# A nanobody against a MoaD/ThiS family protein

The target was a MoaD/ThiS family protein from Halobacteroidaceae, a member of a group of small sulfur carriers with a ubiquitin-like fold. The site spanned a strand, a neighbouring helix and the adjoining loops, and the binder was a 112-residue nanobody.

Target sequence: MKVTVRLFATLKDFFPKNQKKVLVELEAGSTVNEVVEYFGIPQTTPLIIKVNGRSGSKSTVLKDGDRVGIFPPVGGG

Starting nanobody: EVQLVESGGGLVQAGGSLRLSCVASGISIEYMNLAWYRQPPGNERDWVATISKKAKAYADSVKGRFTVSRDNAKNTLYLQMNSLEPEDTATYYCWDIRNRIWGQGTLVTVSS

Predicted complex (target, then binder):
């Protein structure tokens, strides 16, 4: 299956600069955590996850054609 | 210590094919997240492809023409490049994402 991924704000340090988005090929039944690991984002990094514009988590199971956005947490102030 | 050594570059005619190799030492390639990057003359390094244990992805410019793979027994990452174009001319680098280690690079020149 294939999902479209974007990383935002400071997480763009893990994202290729020559791409606006990345189409990631995954095994069927993969979760957002497989995307996190793929980009090399440390498991200890706090993340906000959107799948198709809706709130998700690292455990959210992905479907072919899903759109995944990953953001750093919104800080106070 | 982890080292990455690329090979297989050379001069090829447009429409041709090459296979690049990246031999890893100091760690098993099975557990690495590895990427190919390329640096065209006078430009920055651009991402080409990444492979991990369960995932792979390609830059839009190479999708359908390039295939990334690995051989765990030889501890080697491959990049199969087909339908080469002059704009694929670059020095190609292997990159270990987790350890932040570059190989020395291998030059690919595609002539028209």
């Amino acid at each position: 299956m294939k999902v479209t991924v974007r990383l935002f704000a400071t997480l763009k340090d893990f994202f290729p600069k020559n791409q606006k988005k990345v189409l990631v090929e995954l095994e069927a039944g993969s979760t957002v955590n497989e995307v996190v690991e793929y980009f090399g984002i440390p498991q200890t990094t706090p993340l906000i996850i959107k799948v198709n514009g809706r709130s998700g988590s690292k455990s959210t199971v992905l479907k072919d054609g899903d759109r995944v956005g990953i953001f750093p947490p919104v800080g106070g102030g | 210590e982890v080292q990455l050594v690329e090979s297989g570059g050379g001069l090829v005619q447009a429409g041709g094919s090459l296979r690049l190799s990246c031999v890893a030492s100091g760690i098993s390639i099975e557990y690495m997240n590895l990427a190919w990057y390329r640096q065209p003359p006078g430009n920055e390094r651009d991402w080409v492809a990444t492979i991990s244990k369960k995932a792979k992805a390609y830059a839009d410019s190479v999708k359908g023409r390039f295939t990334v793979s690995r051989d765990n027994a030889k501890n080697t990452l491959y990049l199969q490049m087909n339908s080469l174009e002059p704009e694929d001319t670059a020095t190609y680098y292997c990159w270990d994402i987790r350890n932040r280690i570059w190989g020395q690079g291998t030059l690919v020149t595609v002539s028209s």

Residues are numbered sequentially along each chain, not by an antibody convention. All structures and binding effects here are model predictions, not experimental findings.

On the target, the strand included Val22 through Leu26, the helix supplied Glu34, Glu37, Tyr38 and Phe39, and the loops contributed Pro16, Asn18, Gln19, Glu27 and Gly40. Each trial mutated the parent sequence, meaning the best nanobody so far, and was compared with it.

## CDR2 between strand and helix

Trial 1 made A57Y in CDR2, where the nanobody's alanine rested against the target's Val24 and Tyr38. Computed binding went down sharply. The variant could not be placed on the target with confidence, probably because a space that fitted a methyl group had no room for an aromatic ring.

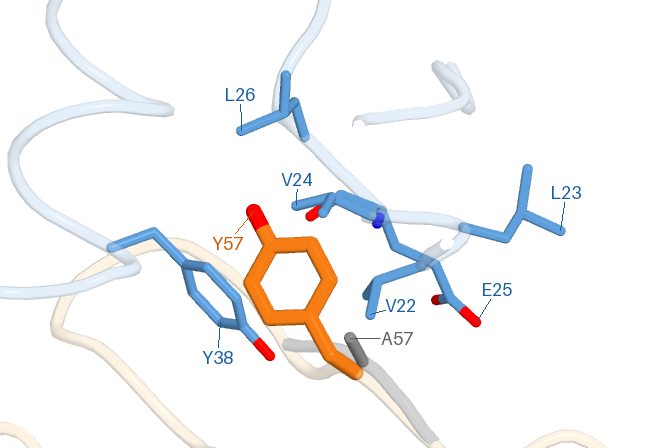
A57Y laid onto the parent's pose near the target's Val24 and Tyr38, with the old side chain gray, the new one orange and target residues blue. The close-ups each come from a single predicted structure, whose polar contacts are dashed; the text follows the consensus of the predictions, so the two can differ.

Trial 2 combined T50P+S52R. The nanobody's Thr50 lay against the target's Tyr38, which Ser52 only grazed. Predicted binding was greatly reduced, and no reliable complex emerged. Proline may have distorted the backbone, or arginine may have crowded the ring, but the pair could not separate these possibilities.

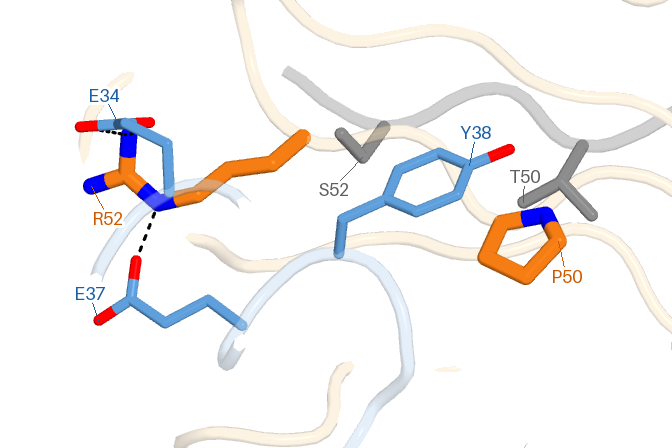
T50P+S52R with the target's Glu34, Glu37 and Tyr38.

In trial 3, A55S changed another CDR2 residue that leaned on the target's Tyr38. Computed binding fell steeply, leaving the pose uncertain. Serine adds only a hydroxyl, so the likely problem was a polar group in a snug, nonpolar contact.

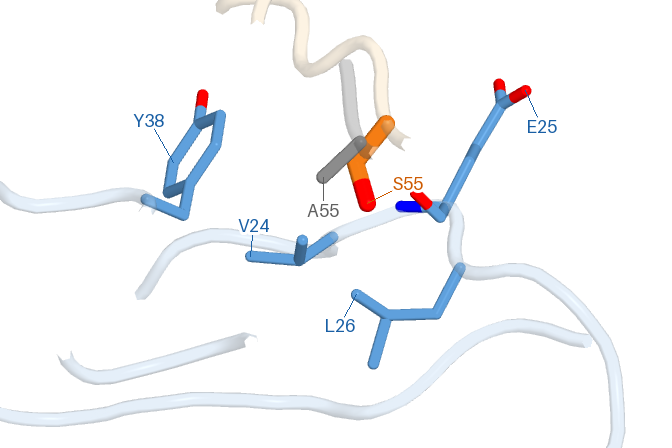
A55S laid onto the parent's pose beside the target's Val24, Leu26 and Tyr38.

Trial 4 replaced the same alanine, and its methyl contact with the target's Tyr38, through A55D. Predicted binding was again much reduced, with no dependable pose. Burying a carboxylate is costly, especially on an already acidic surface, and the result fitted the idea that this spot tolerated polarity poorly.

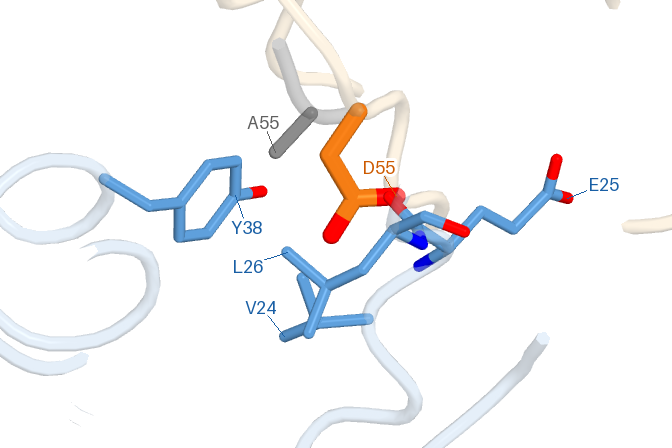
A55D laid onto the parent's pose beside the target's Val24, Glu25 and Tyr38.

A55L+A57Y, in trial 5, enlarged both alanines, the first touching the target's Tyr38 and the second its Val24 and Tyr38. Computed binding went far down, and the model found no convincing arrangement. Because A57Y had done this alone, the trial said little about leucine at position 55.

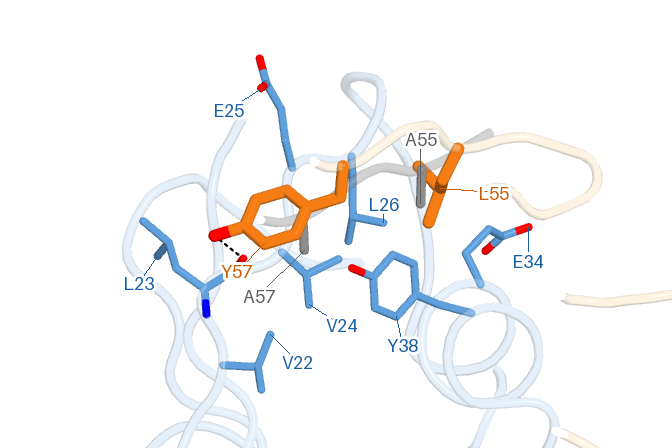
A55L+A57Y with the target's Val24, Leu26 and Tyr38.

Trial 6 introduced K56P. The nanobody's Lys56 lay along the target's Glu25, and their backbones shared a hydrogen bond. A large drop in predicted binding followed, without a trustworthy pose. Proline lacks an amide hydrogen and restricts the backbone, so it probably disrupted this strand-like pairing. The starting nanobody remained the parent sequence.

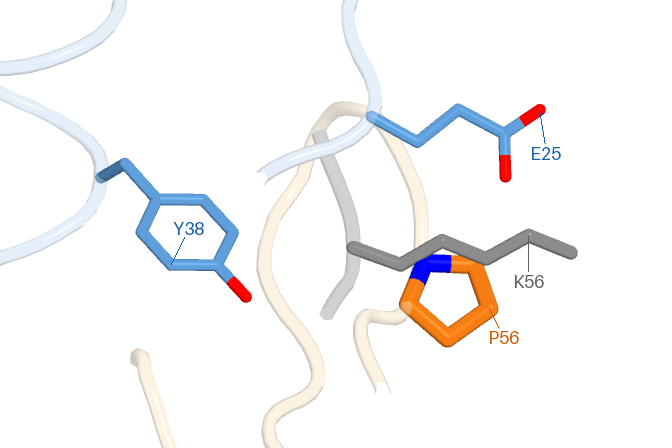
K56P with the target's Glu25 and Tyr38.

## CDR1 and CDR3 at the end of the helix

Trial 7 paired N33V+I97V. In CDR1, Asn33 formed a hydrogen bond to the backbone of the target's Glu37, while Ile97 in CDR3 brushed the target's Tyr38, Phe39 and Gly40. Predicted binding was greatly improved, and both mutations entered the parent sequence.

The hydrogen bond was gone. Val33 lightly touched the target's Glu37 and Tyr38, and Val97 skimmed its Phe39 and Gly40. A compact nonpolar side chain may have suited the aromatic end of the helix better than an amide, but such faint contacts did not explain the size of the gain, and neither mutation was tested alone.

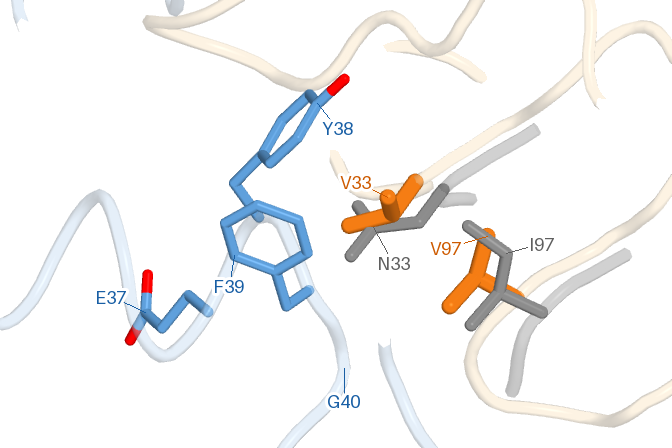
N33V+I97V with the target's Glu37, Tyr38, Phe39 and Gly40.

## CDR2 along the target's strand

In trial 8 the mutations were K54M+Y58R. The nanobody's Lys54 shared a backbone hydrogen bond with the target's Glu27 and lay against both Glu27 and Glu34, while Tyr58 just reached the target's Gln19 and Glu25. Predicted binding was essentially unchanged, so the parent sequence stayed. Met54 kept all the lysine's contacts, and Arg58 made no lasting ones. Unless the two effects cancelled, the positive charge at position 54 mattered little.

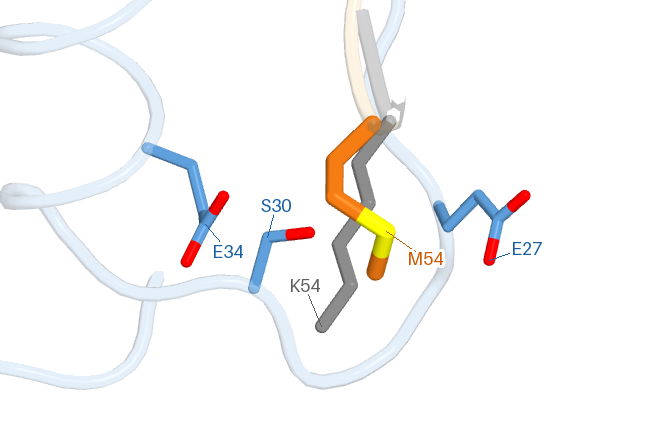
K54M with the target's Glu27, Ser30 and Glu34.

Trial 9 tested Y58S alone, removing the ring that grazed the target's Gln19 and Glu25. Computed binding went up, and Ser58 was carried forward. It had no persistent contact with the target, but neither had arginine, so contacts did not account for the gain. A small residue may simply have let the neighbouring backbone settle more easily.

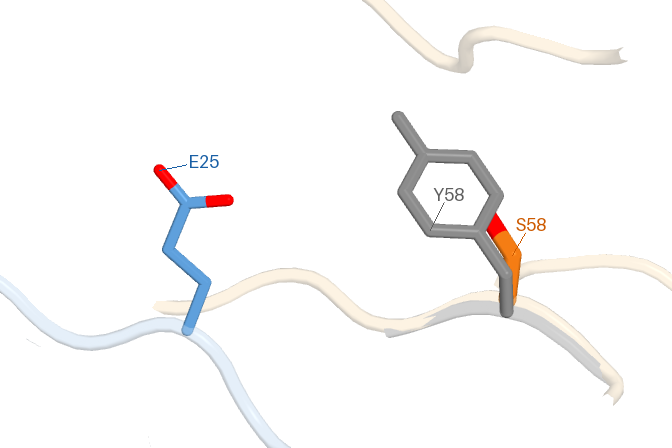
Y58S with the target's Glu25.

Trial 10 brought together K56R+A57L. The nanobody's Lys56 still paired with the target's Glu25, and Ala57 now rested on the target's Val24 alone. Predicted binding was heavily reduced, and the pose became unreliable. Arginine was the more conservative change, so crowding by leucine seemed the likelier cause, in keeping with A57Y.

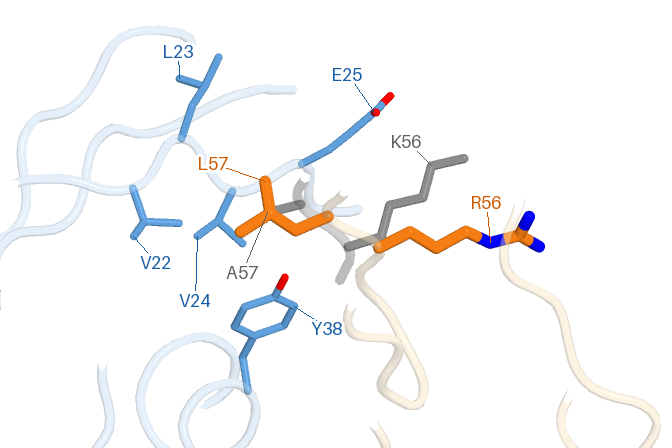
K56R+A57L with the target's Val24, Glu25 and Tyr38.

A57G+R98N made up trial 11, removing the methyl that touched the target's Val24 and replacing a CDR3 arginine that had no regular partner. Predicted binding was improved, and both mutations joined the parent sequence.

The backbone of Gly57 formed a hydrogen bond to the target's Tyr38, and Asn98 lightly met the target's Gly40. Elsewhere, the nanobody's Ser52 lost its packing against Tyr38. Glycine plausibly let the backbone approach more closely, although the gain belonged to the pair.

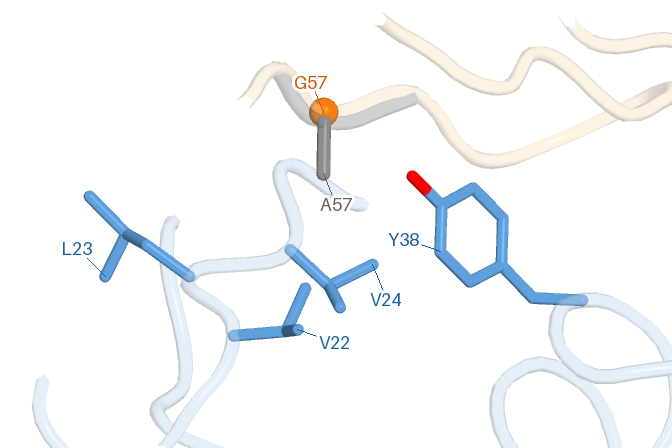
A57G with the target's Val22, Leu23, Val24 and Tyr38.

Trial 12 made K54R, at the lysine that paired with the backbone of the target's Glu27 and lay against Glu27 and Glu34. Computed binding held about level, and the mutation was not kept. Arg54 preserved those contacts and added a salt bridge to Glu27. Exposed ion pairs compete with water and often yield little, which would fit the similar showing of the methionine variant.

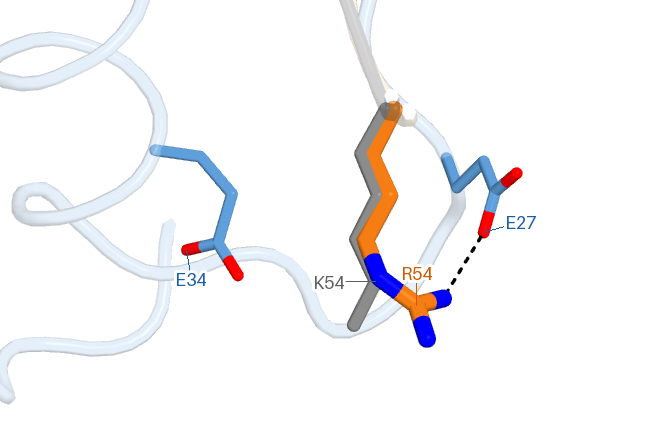
K54R with the target's Glu27 and Glu34.

For trial 13, T50S+K56Y altered two residues with backbone interactions. The nanobody's Thr50 both packed against the target's Tyr38 and hydrogen-bonded to it through the backbone, while Lys56 paired with the target's Glu25. Predicted binding was about the same, and the parent sequence was retained.

Ser50 and Tyr56 reproduced these contacts. That even tyrosine fitted at position 56, where proline had not, suggested that the backbone mattered more than the side chain.

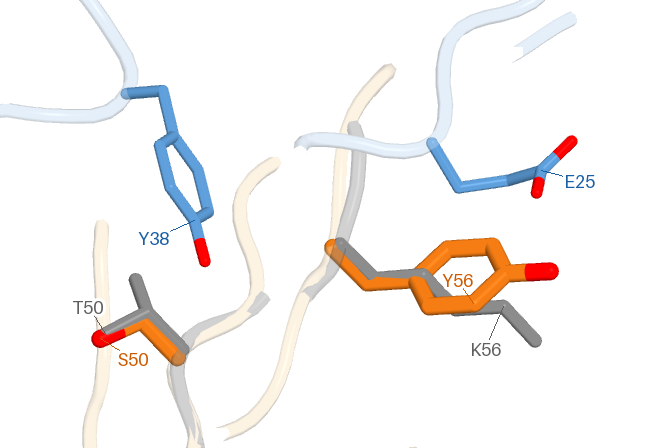
T50S+K56Y with the target's Glu25 and Tyr38.

## Around the target's Tyr38 and Phe39

Trial 14, T50F+A55Y, put aromatic rings at two nanobody positions lying against the target's Tyr38, with Thr50 also providing a backbone hydrogen bond. Computed binding went down by a wide margin, and no credible pose was found. Either ring, or both, probably overfilled the space around that tyrosine.

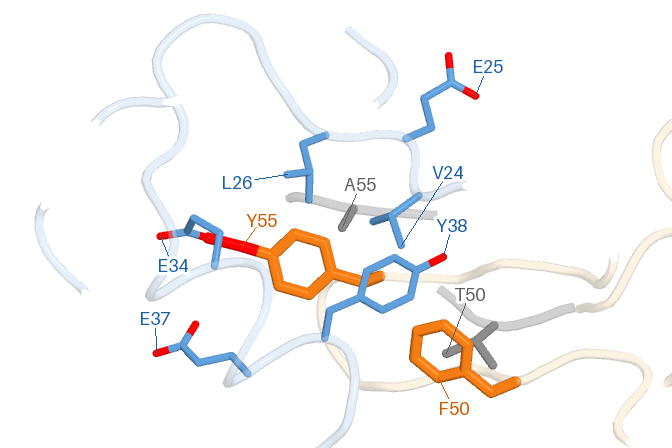
T50F+A55Y with the target's Val24, Glu34, Glu37 and Tyr38.

Trial 15 combined V33L+G57E. By now the nanobody's Val33 sat against the target's Tyr38, to which Gly57 made its backbone hydrogen bond. Predicted binding was sharply reduced, with no well-defined complex. Glutamate brought bulk and charge to a seemingly cramped position, which could have been enough, so the effect of Leu33 remained unknown.

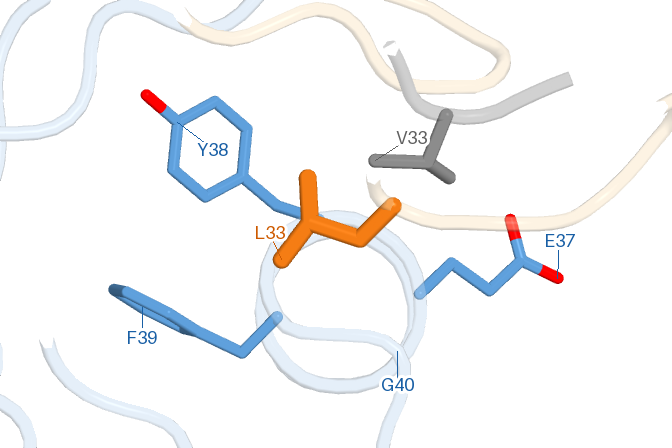
V33L with the target's Glu37, Tyr38, Phe39 and Gly40.

In trial 16, V97P replaced the CDR3 valine that skimmed the target's Phe39 and Gly40. Computed binding went down, though less than in the other losses. Pro97 held no consistent contact with the target. The cost may have come from losing that light touch or from reshaping the loop.

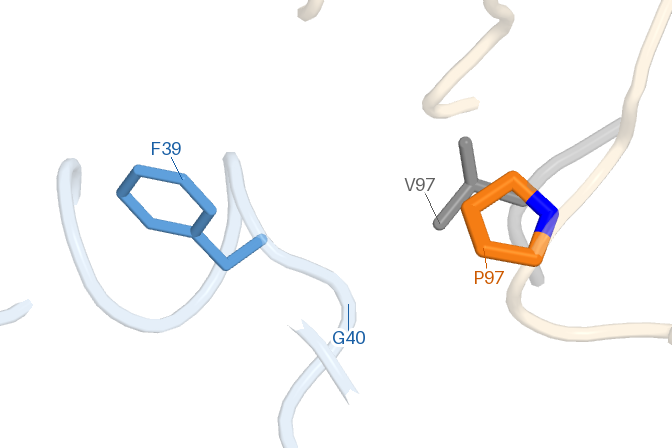
V97P with the target's Phe39 and Gly40.

Trial 17 made T50I+G57Y. Both original residues formed backbone hydrogen bonds to the target's Tyr38, and Thr50 also pressed against it. Predicted binding was greatly reduced, and the variant had no secure placement. Tyrosine at position 57 had already been damaging in trial 1, so isoleucine at position 50 could not be judged separately.

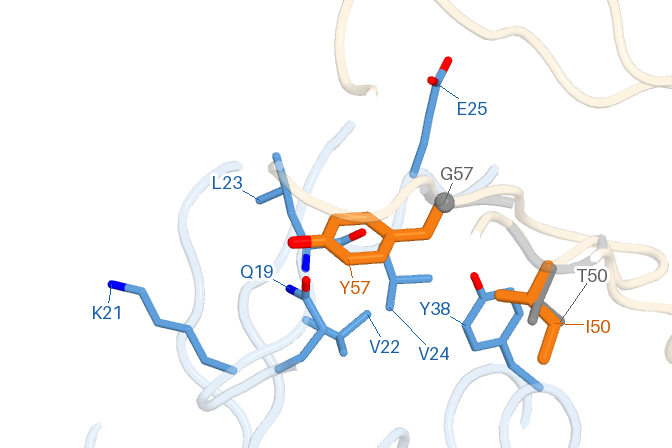
T50I+G57Y laid onto the parent's pose near the target's Val22, Val24 and Tyr38.

## The assembled interface

The best design came from trial 11 and carried N33V+A57G+Y58S+I97V+R98N. Its predicted binding was greatly improved over the start, and its interface was modelled with confidence.

Final nanobody: EVQLVESGGGLVQAGGSLRLSCVASGISIEYMVLAWYRQPPGNERDWVATISKKAKGSADSVKGRFTVSRDNAKNTLYLQMNSLEPEDTATYYCWDVNNRIWGQGTLVTVSS

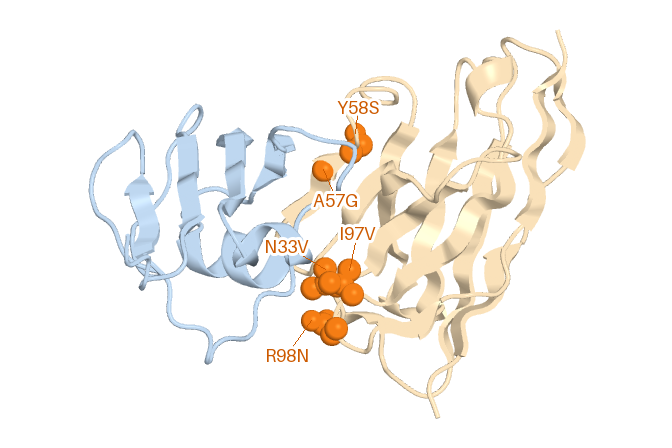
The whole final complex, with the target pale blue, the nanobody pale orange and side chains that differ from the start as orange spheres.

## What this target wants from a binder

The predictions favor a close fit around the target's Tyr38, built from small binder residues: valine at 33, threonine or serine at 50, alanine at 55 and glycine at 57. Serine at 58 was preferred to tyrosine, and valine at 97 to proline. Val33, Gly57, Val97 and Asn98 all arrived in pairs, so their individual contributions remain uncertain.

Along the target's Glu25 and Glu27, the predictions favor intact backbone pairing through binder positions 56 and 54, where several long or bulky side chains fitted. The nanobody's framework completed the modelled interface, with Trp47 against the target's Pro16, Gln19 and Val22, Asp46 and Trp47 meeting its Asn18, and Asp60 hydrogen-bonding to its Gln19. These framework positions were never varied.

The clearest things to avoid are polar or charged groups at binder position 55, anything larger than alanine at 57, and proline at 56 or 97. Bulk at 50 is also suspect, though it was only tried in combination. Overall, the predictions favor leaving room for the target's tyrosine and keeping the backbone hydrogen bonds around it.